# Nanobody substitutions at the surface of a bacterial thioredoxin family protein

The target is a bacterial thioredoxin family protein, possibly one domain of it. The site combines two helical stretches with neighbouring loops.

Target sequence: MLNIKVLGPGCTNCVTLEKLCNEAVAENGLEAEIEKVTDYKDIMSYGIMSTPGLVINGKVVLSGKLPTKSTLSHWLMNALATQ

Starting nanobody: QVQLVESGGGLVQAGGSLRLSCAASGFTFGLAYQAWFRRAPGKEREFVAAINLNDGSTYYTDSVKGRFTISRDHAKNTVSLQMNSLRPEDTAVYYCARIDIFPSYYGDQFIYYWGQGTRVTVSA

Every structure and outcome here is a model's prediction rather than an experimental result.

On the target, the site covers C11 to N13, helical Y40 to S45, and the loop from G47 to P52. Binder L31, Y33, I101, D108 and F110 surround target Y40, while the binder's CDR3 loop makes backbone hydrogen bonds with target T12, M49 and T51. Each trial modifies the baseline, the best design so far. Residues belong to the binder unless marked as the target's.

## Trial 1: D100E+Y105E+D108S+L110's introduction (F110L)

With D100E+Y105E+D108S+F110L, predicted affinity improves over the start. The smaller S108 and L110 pack less widely but keep their backbone bonds to target T51 and M49, and serine still hydrogen-bonds to target Y40. E105 holds target T12 through backbone bonding, and E100 makes no lasting contact. I99 and Y106 gain packing against target M44 and T12, respectively, so perhaps the slimmer loop settles better. This becomes the baseline.

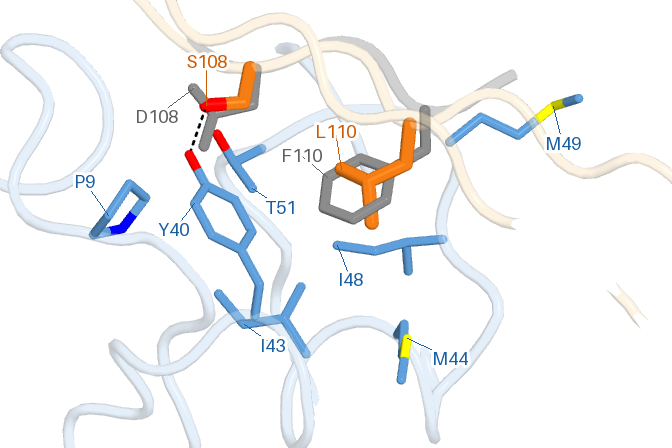
F110L and D108S near target Y40, M44 and T51, with old side chains gray, new ones orange and target residues blue. Each close-up shows one of several predicted models, with close polar atoms joined by dashes; a bond that most other predictions lack is treated as absent in the text.

## Trial 2: I101W+G107L+S108N+Y112L

The predicted binding outlook for I101W+G107L+S108N+Y112L is strongly negative, and the baseline stays. No reliable pose emerges. Leucine lacks the hydroxyl with which Y112 can bond to the backbone of target M44 and I48, and the other substitutions may crowd target Y40 and T51.

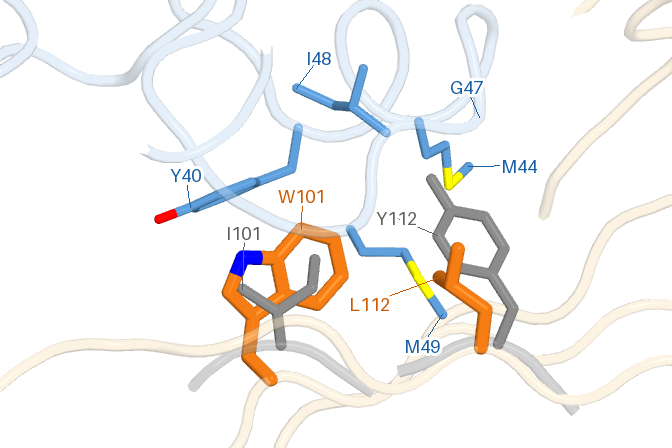
Y112L and I101W, overlaid on the earlier pose, near target Y40 and I48.

## Trial 3: Y33R+S104Y+L110W

The modelled interaction of Y33R+S104Y+L110W loses much of the baseline's strength. Its placement is uncertain, but Y33 and L110 both lie against target M44 in the baseline, a greasy spot that may suit neither a charge nor a bulky indole.

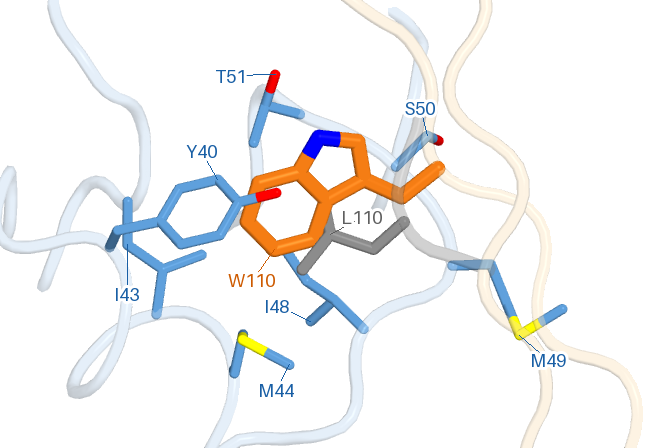
L110W beside target M44 and M49.

## Trial 4: N54R+Y106D+L110F

Where N54R+Y106D+L110F is made, computed affinity falls. Phenylalanine regains its broad contacts, including target I43, while D106 loses tyrosine's packing against target T12, and R54 finds no steady partner. More contact at 110 does not guarantee a better design.

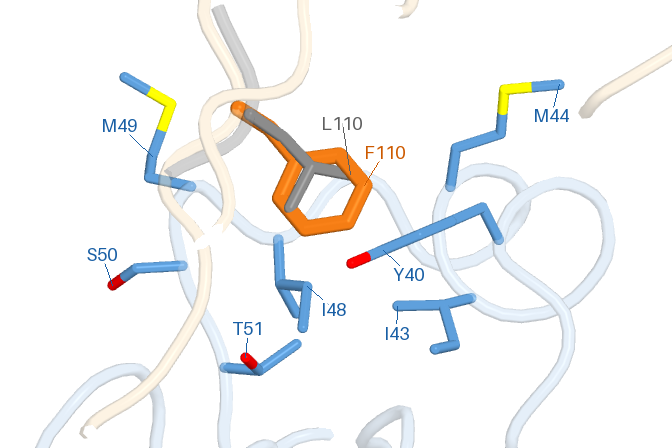
L110F among target Y40, I43, M44 and M49.

## Trial 5: L31T+I101M+G107R+S108D

The binder with L31T+I101M+G107R+S108D is expected to bind far less avidly than the baseline, and has no dependable pose. The starting design accommodates D108, so suspicion falls more on altered packing around target Y40, or on arginine replacing glycine beside target C11 and T51.

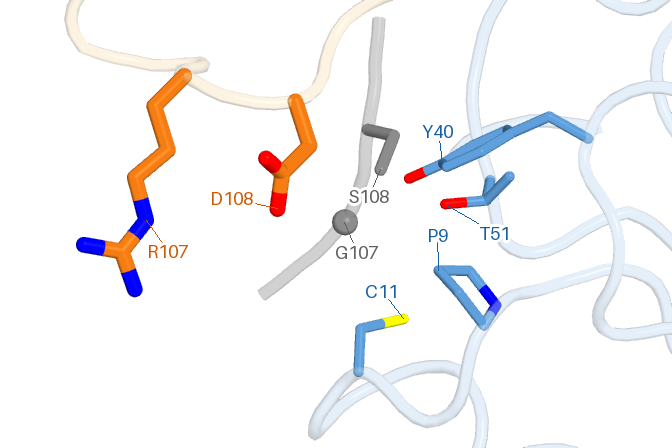
S108D and G107R, overlaid on the earlier pose, near target C11, Y40 and T51.

## Trial 6: E105T+G107W+L110V

As a result of E105T+G107W+L110V, predicted affinity decreases sharply. The binder cannot be placed with confidence. Tryptophan may not fit where glycine sits, and valine may be too short to reach target M44 and M49 as leucine does.

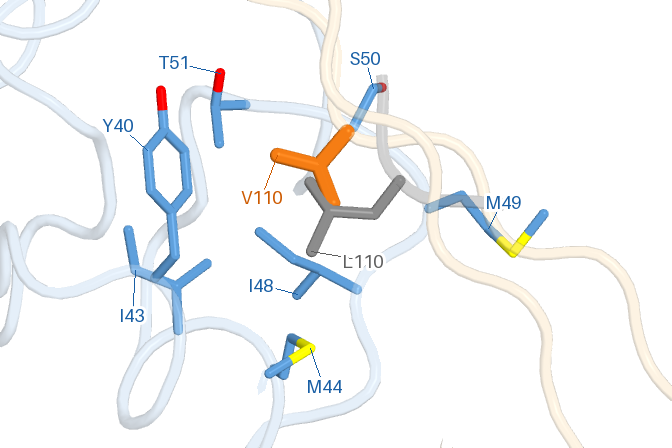
L110V near target M44 and M49.

## Trial 7: Y33H+I101V+S104L+L110I

For Y33H+I101V+S104L+L110I, computed affinity is greatly diminished, with no trustworthy pose. The substitutions look mild, but together they shrink or reshape the side chains covering target Y40 and M44, which may demand a close fit.

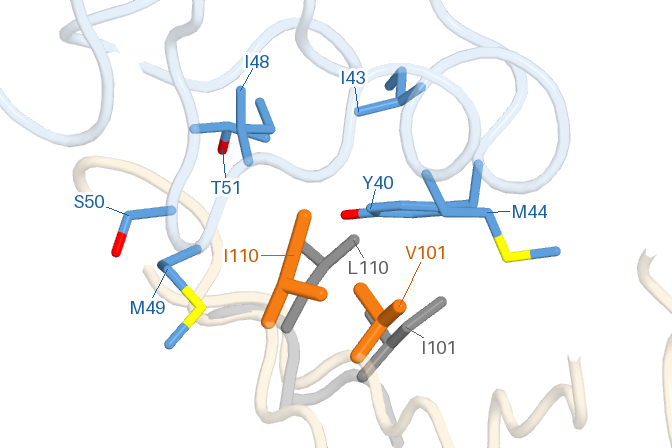
L110I and I101V near target Y40, M44 and M49.

## Trial 8: Y59L+I99M+Y112S

The modelled outlook for Y59L+I99M+Y112S is much poorer binding, and the geometry is unresolved. In the baseline, Y59 rests on target K41, I99 on target M44, and Y112 on target G47 and I48. Losing both rings plausibly removes support from helix and loop alike.

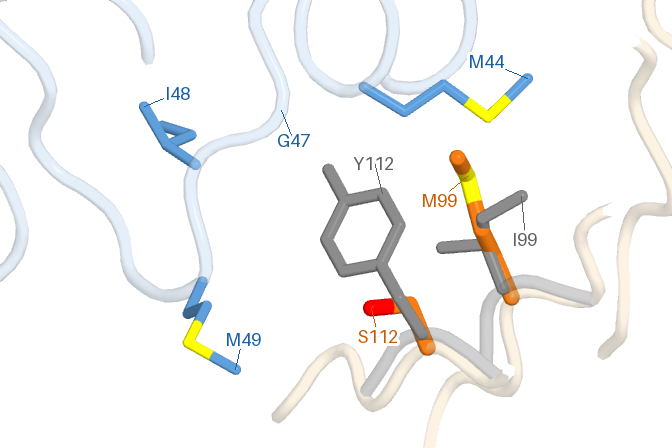
Y112S and I99M, overlaid on the earlier pose, near target M44 and I48.

## Trial 9: Y59F+Y106F+S108Y

The Y59F+Y106F+S108Y interaction is predicted to weaken greatly, and no convincing complex forms. Two substitutions merely remove hydroxyls, so the likelier problem is a large ring replacing serine between target Y40 and T51.

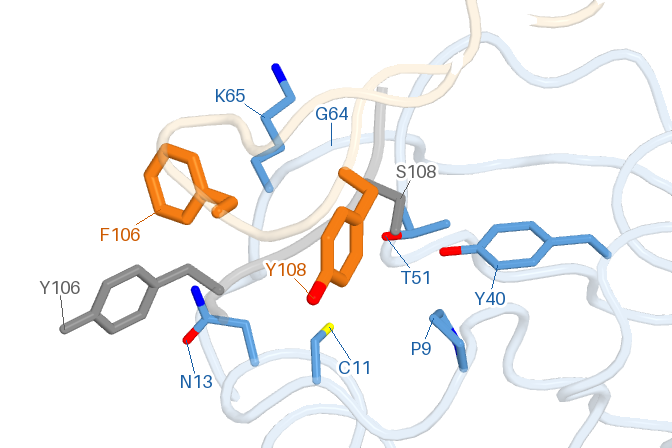
S108Y and Y106F near target N13, Y40 and T51.

## Trial 10: N52S+P103I+Q109R

Where N52S+P103I+Q109R is made, predicted affinity climbs steeply. Direct contacts explain little: S52 grazes target K41, I103 brushes target Y40 as proline does, and R109 gives up glutamine's hydrogen bond to target S50. Elsewhere, however, A50 now packs against target K41, S57 hydrogen-bonds to it, and framework F47 reaches target M44. The smaller S52 may let CDR2 close around the lysine, though no substitution is tested alone. All three enter the baseline.

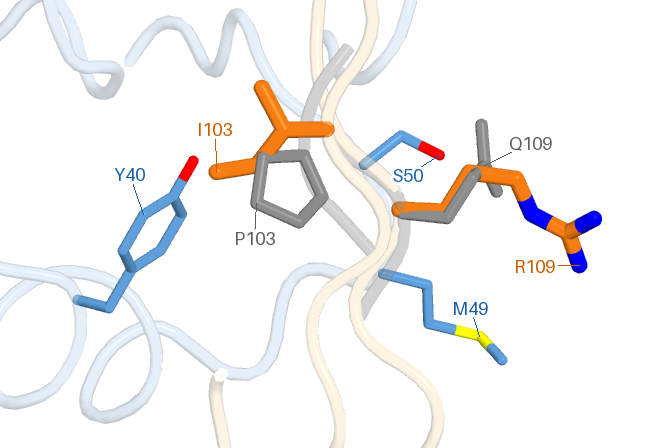
Q109R and P103I near target Y40, M49 and S50.

## Trial 11: Y33F+S57Y+E105H+S108I

With Y33F+S57Y+E105H+S108I, the binder is expected to bind much less avidly than the new baseline. F33 keeps its packing, but Y57 loses the bond to target K41 and H105 the backbone bond to target T12. I108 trades side-chain hydrogen bonds to target Y40 and T51 for packing, which apparently cannot offset these polar losses.

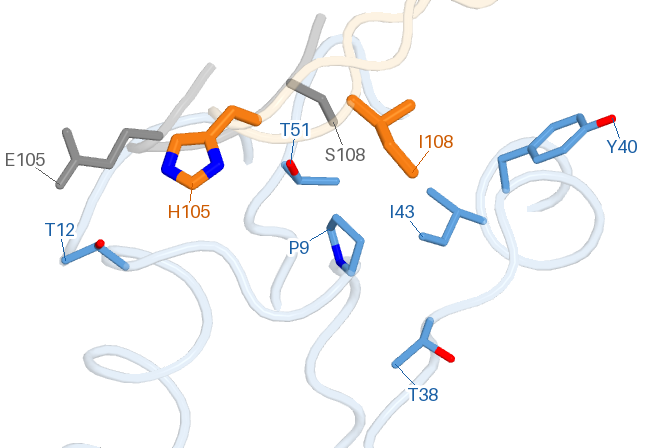
S108I and E105H near target T12, Y40 and T51.

## Trial 12: Y106D+S108A+Y112F

Following Y106D+S108A+Y112F, computed affinity decreases heavily, leaving no reliable pose. The likely costs are the ring against target T12 and the hydroxyls that bond to target Y40, T51 and I48.

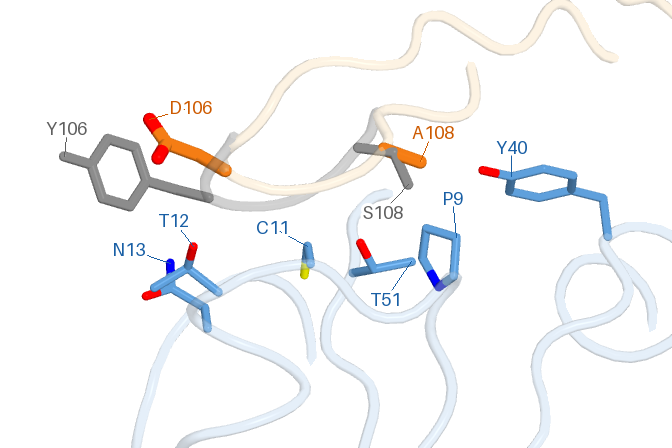
S108A and Y106D near target T12, Y40 and T51.

## Trial 13: S57G+I103L+L110I

Predicted affinity for S57G+I103L+L110I is far below the baseline's. Glycine loses the bond to target K41, and Y33 and A50 also let go of that lysine. Isoleucine, branching closer to the backbone than leucine, touches target I48 but no longer target M44 or S50. New packing of L103 against target Y40 seems insufficient compensation.

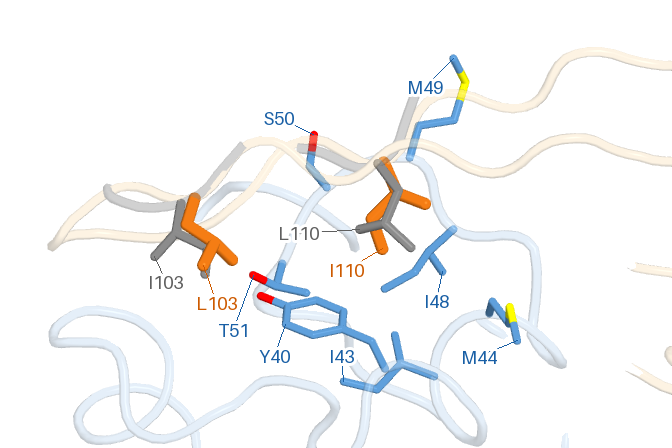
L110I and I103L near target Y40, M44 and I48.

## Trial 14: Y59F+I101F+S108F

The computed binding outlook for Y59F+I101F+S108F is very unfavorable, and its placement is doubtful. F59 cannot make tyrosine's hydrogen bond to target D42, and two new rings may overcrowd target Y40.

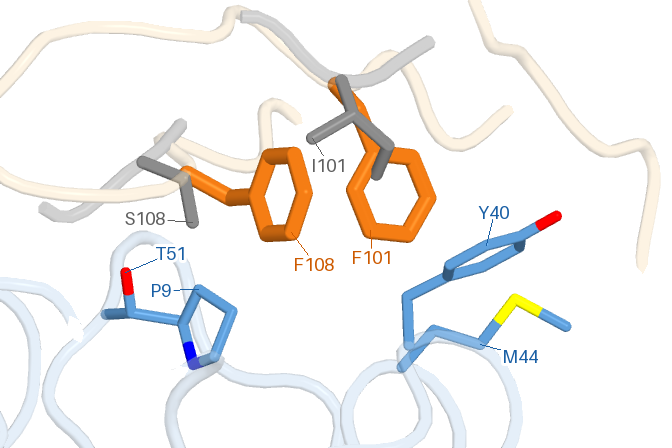
S108F and I101F near target Y40 and T51.

## Trial 15: L31I+F102R+S108A

The modelled interaction of L31I+F102R+S108A loses a great deal of strength. I31 still meets target Y40, and position 102 has no steady contact either way. A108 keeps the backbone bonds but loses serine's side-chain bonds to target Y40 and T51, while L110 withdraws from target Y40 and S50. This points to the serine hydroxyl, although R102 could disturb the loop indirectly.

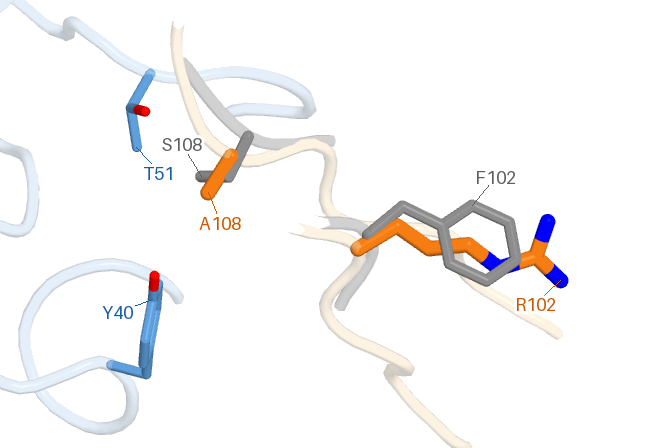
S108A and F102R with target Y40 and T51.

## Trial 16: E100N+R109D+Y112F

Where E100N+R109D+Y112F is made, predicted affinity drops steeply. F112 loses the bond to the target I48 backbone and shifts onto target G47, while CDR2 loses its hydrogen bonds to target K41 and D42. These losses seem to outweigh a new bond from D109 to target S50. Position 100 still has no steady partner.

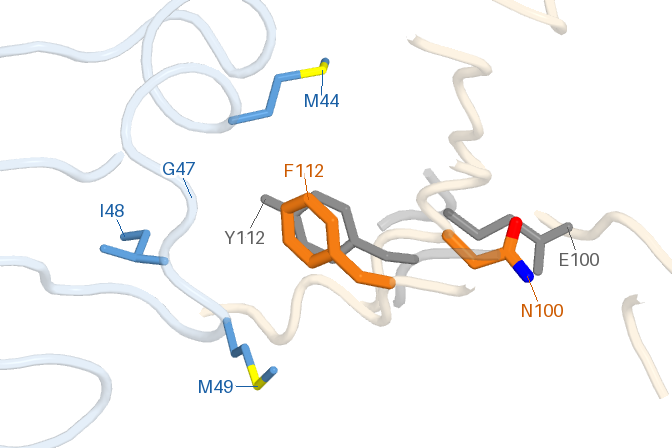
Y112F and E100N with target G47, I48 and M49.

## Trial 17: A50Y+Y59N+Y112M

The A50Y+Y59N+Y112M binder is expected to bind far less avidly, and cannot be positioned reliably. Tyrosine may be too large for alanine's place against target K41, and the rings that meet target D42 and I48 are both gone.

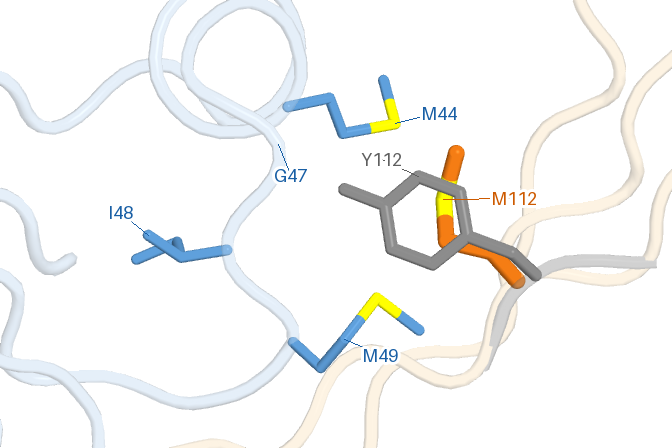
Y112M near target G47, I48 and M49.

## Trial 18: I99V+Y106T+Y112L

As a result of I99V+Y106T+Y112L, modelled affinity decreases greatly. V99 still reaches target M44, and T106 exchanges packing against target T12 for a backbone bond to target N13. L112 keeps target M49 but loses target I48, again suggesting that tyrosine's reach and hydroxyl matter.

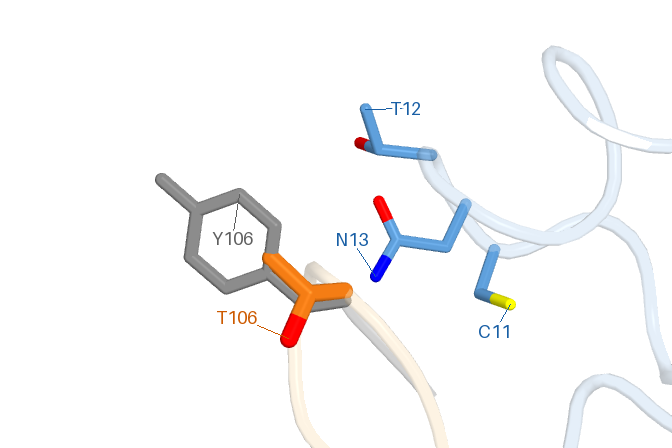
Y106T beside target C11, T12 and N13.

## The resulting design

The best design comes from trial 10 and carries N52S+D100E+P103I+Y105E+D108S+Q109R+F110L. It is predicted to bind far better than the start, with moderate confidence in the modelled interface.

Final sequence: QVQLVESGGGLVQAGGSLRLSCAASGFTFGLAYQAWFRRAPGKEREFVAAISLNDGSTYYTDSVKGRFTISRDHAKNTVSLQMNSLRPEDTAVYYCARIEIFISEYGSRLIYYWGQGTRVTVSA

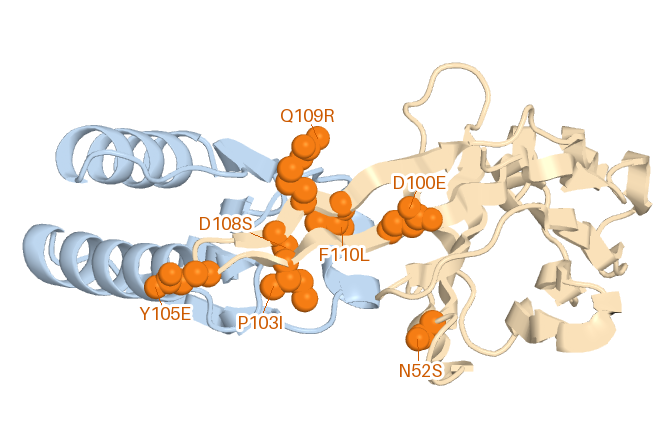
The final complex, with the target pale blue, the binder pale orange and side chains that differ from the start as orange spheres.

## What this target wants from a binder

Because substitutions always come in groups, preferences at single positions are inferences. The predictions favor a CDR3 whose backbone pairs with target T12, T51 and M49 through positions 105, 108 and 110. They also favor hydrophobic cover over target Y40 and M44, supplied by L31, Y33, F47, I99, I101 and L110.

Within CDR3, the preferred side chains are a small hydroxyl at 108, leucine at 110, tyrosine at 106 against target T12, and tyrosine at 112 to reach the target I48 backbone. In CDR2, small A50, S52 and S57 accommodate target K41, with S57 bonding to it and Y59 to target D42.

The predictions disfavor bulk at 50, 107 or 108, aromatic or beta-branched residues at 110, and loss of the hydroxyls at 57, 59, 108 and 112. Extra packing appears to be a poor trade for those hydrogen bonds.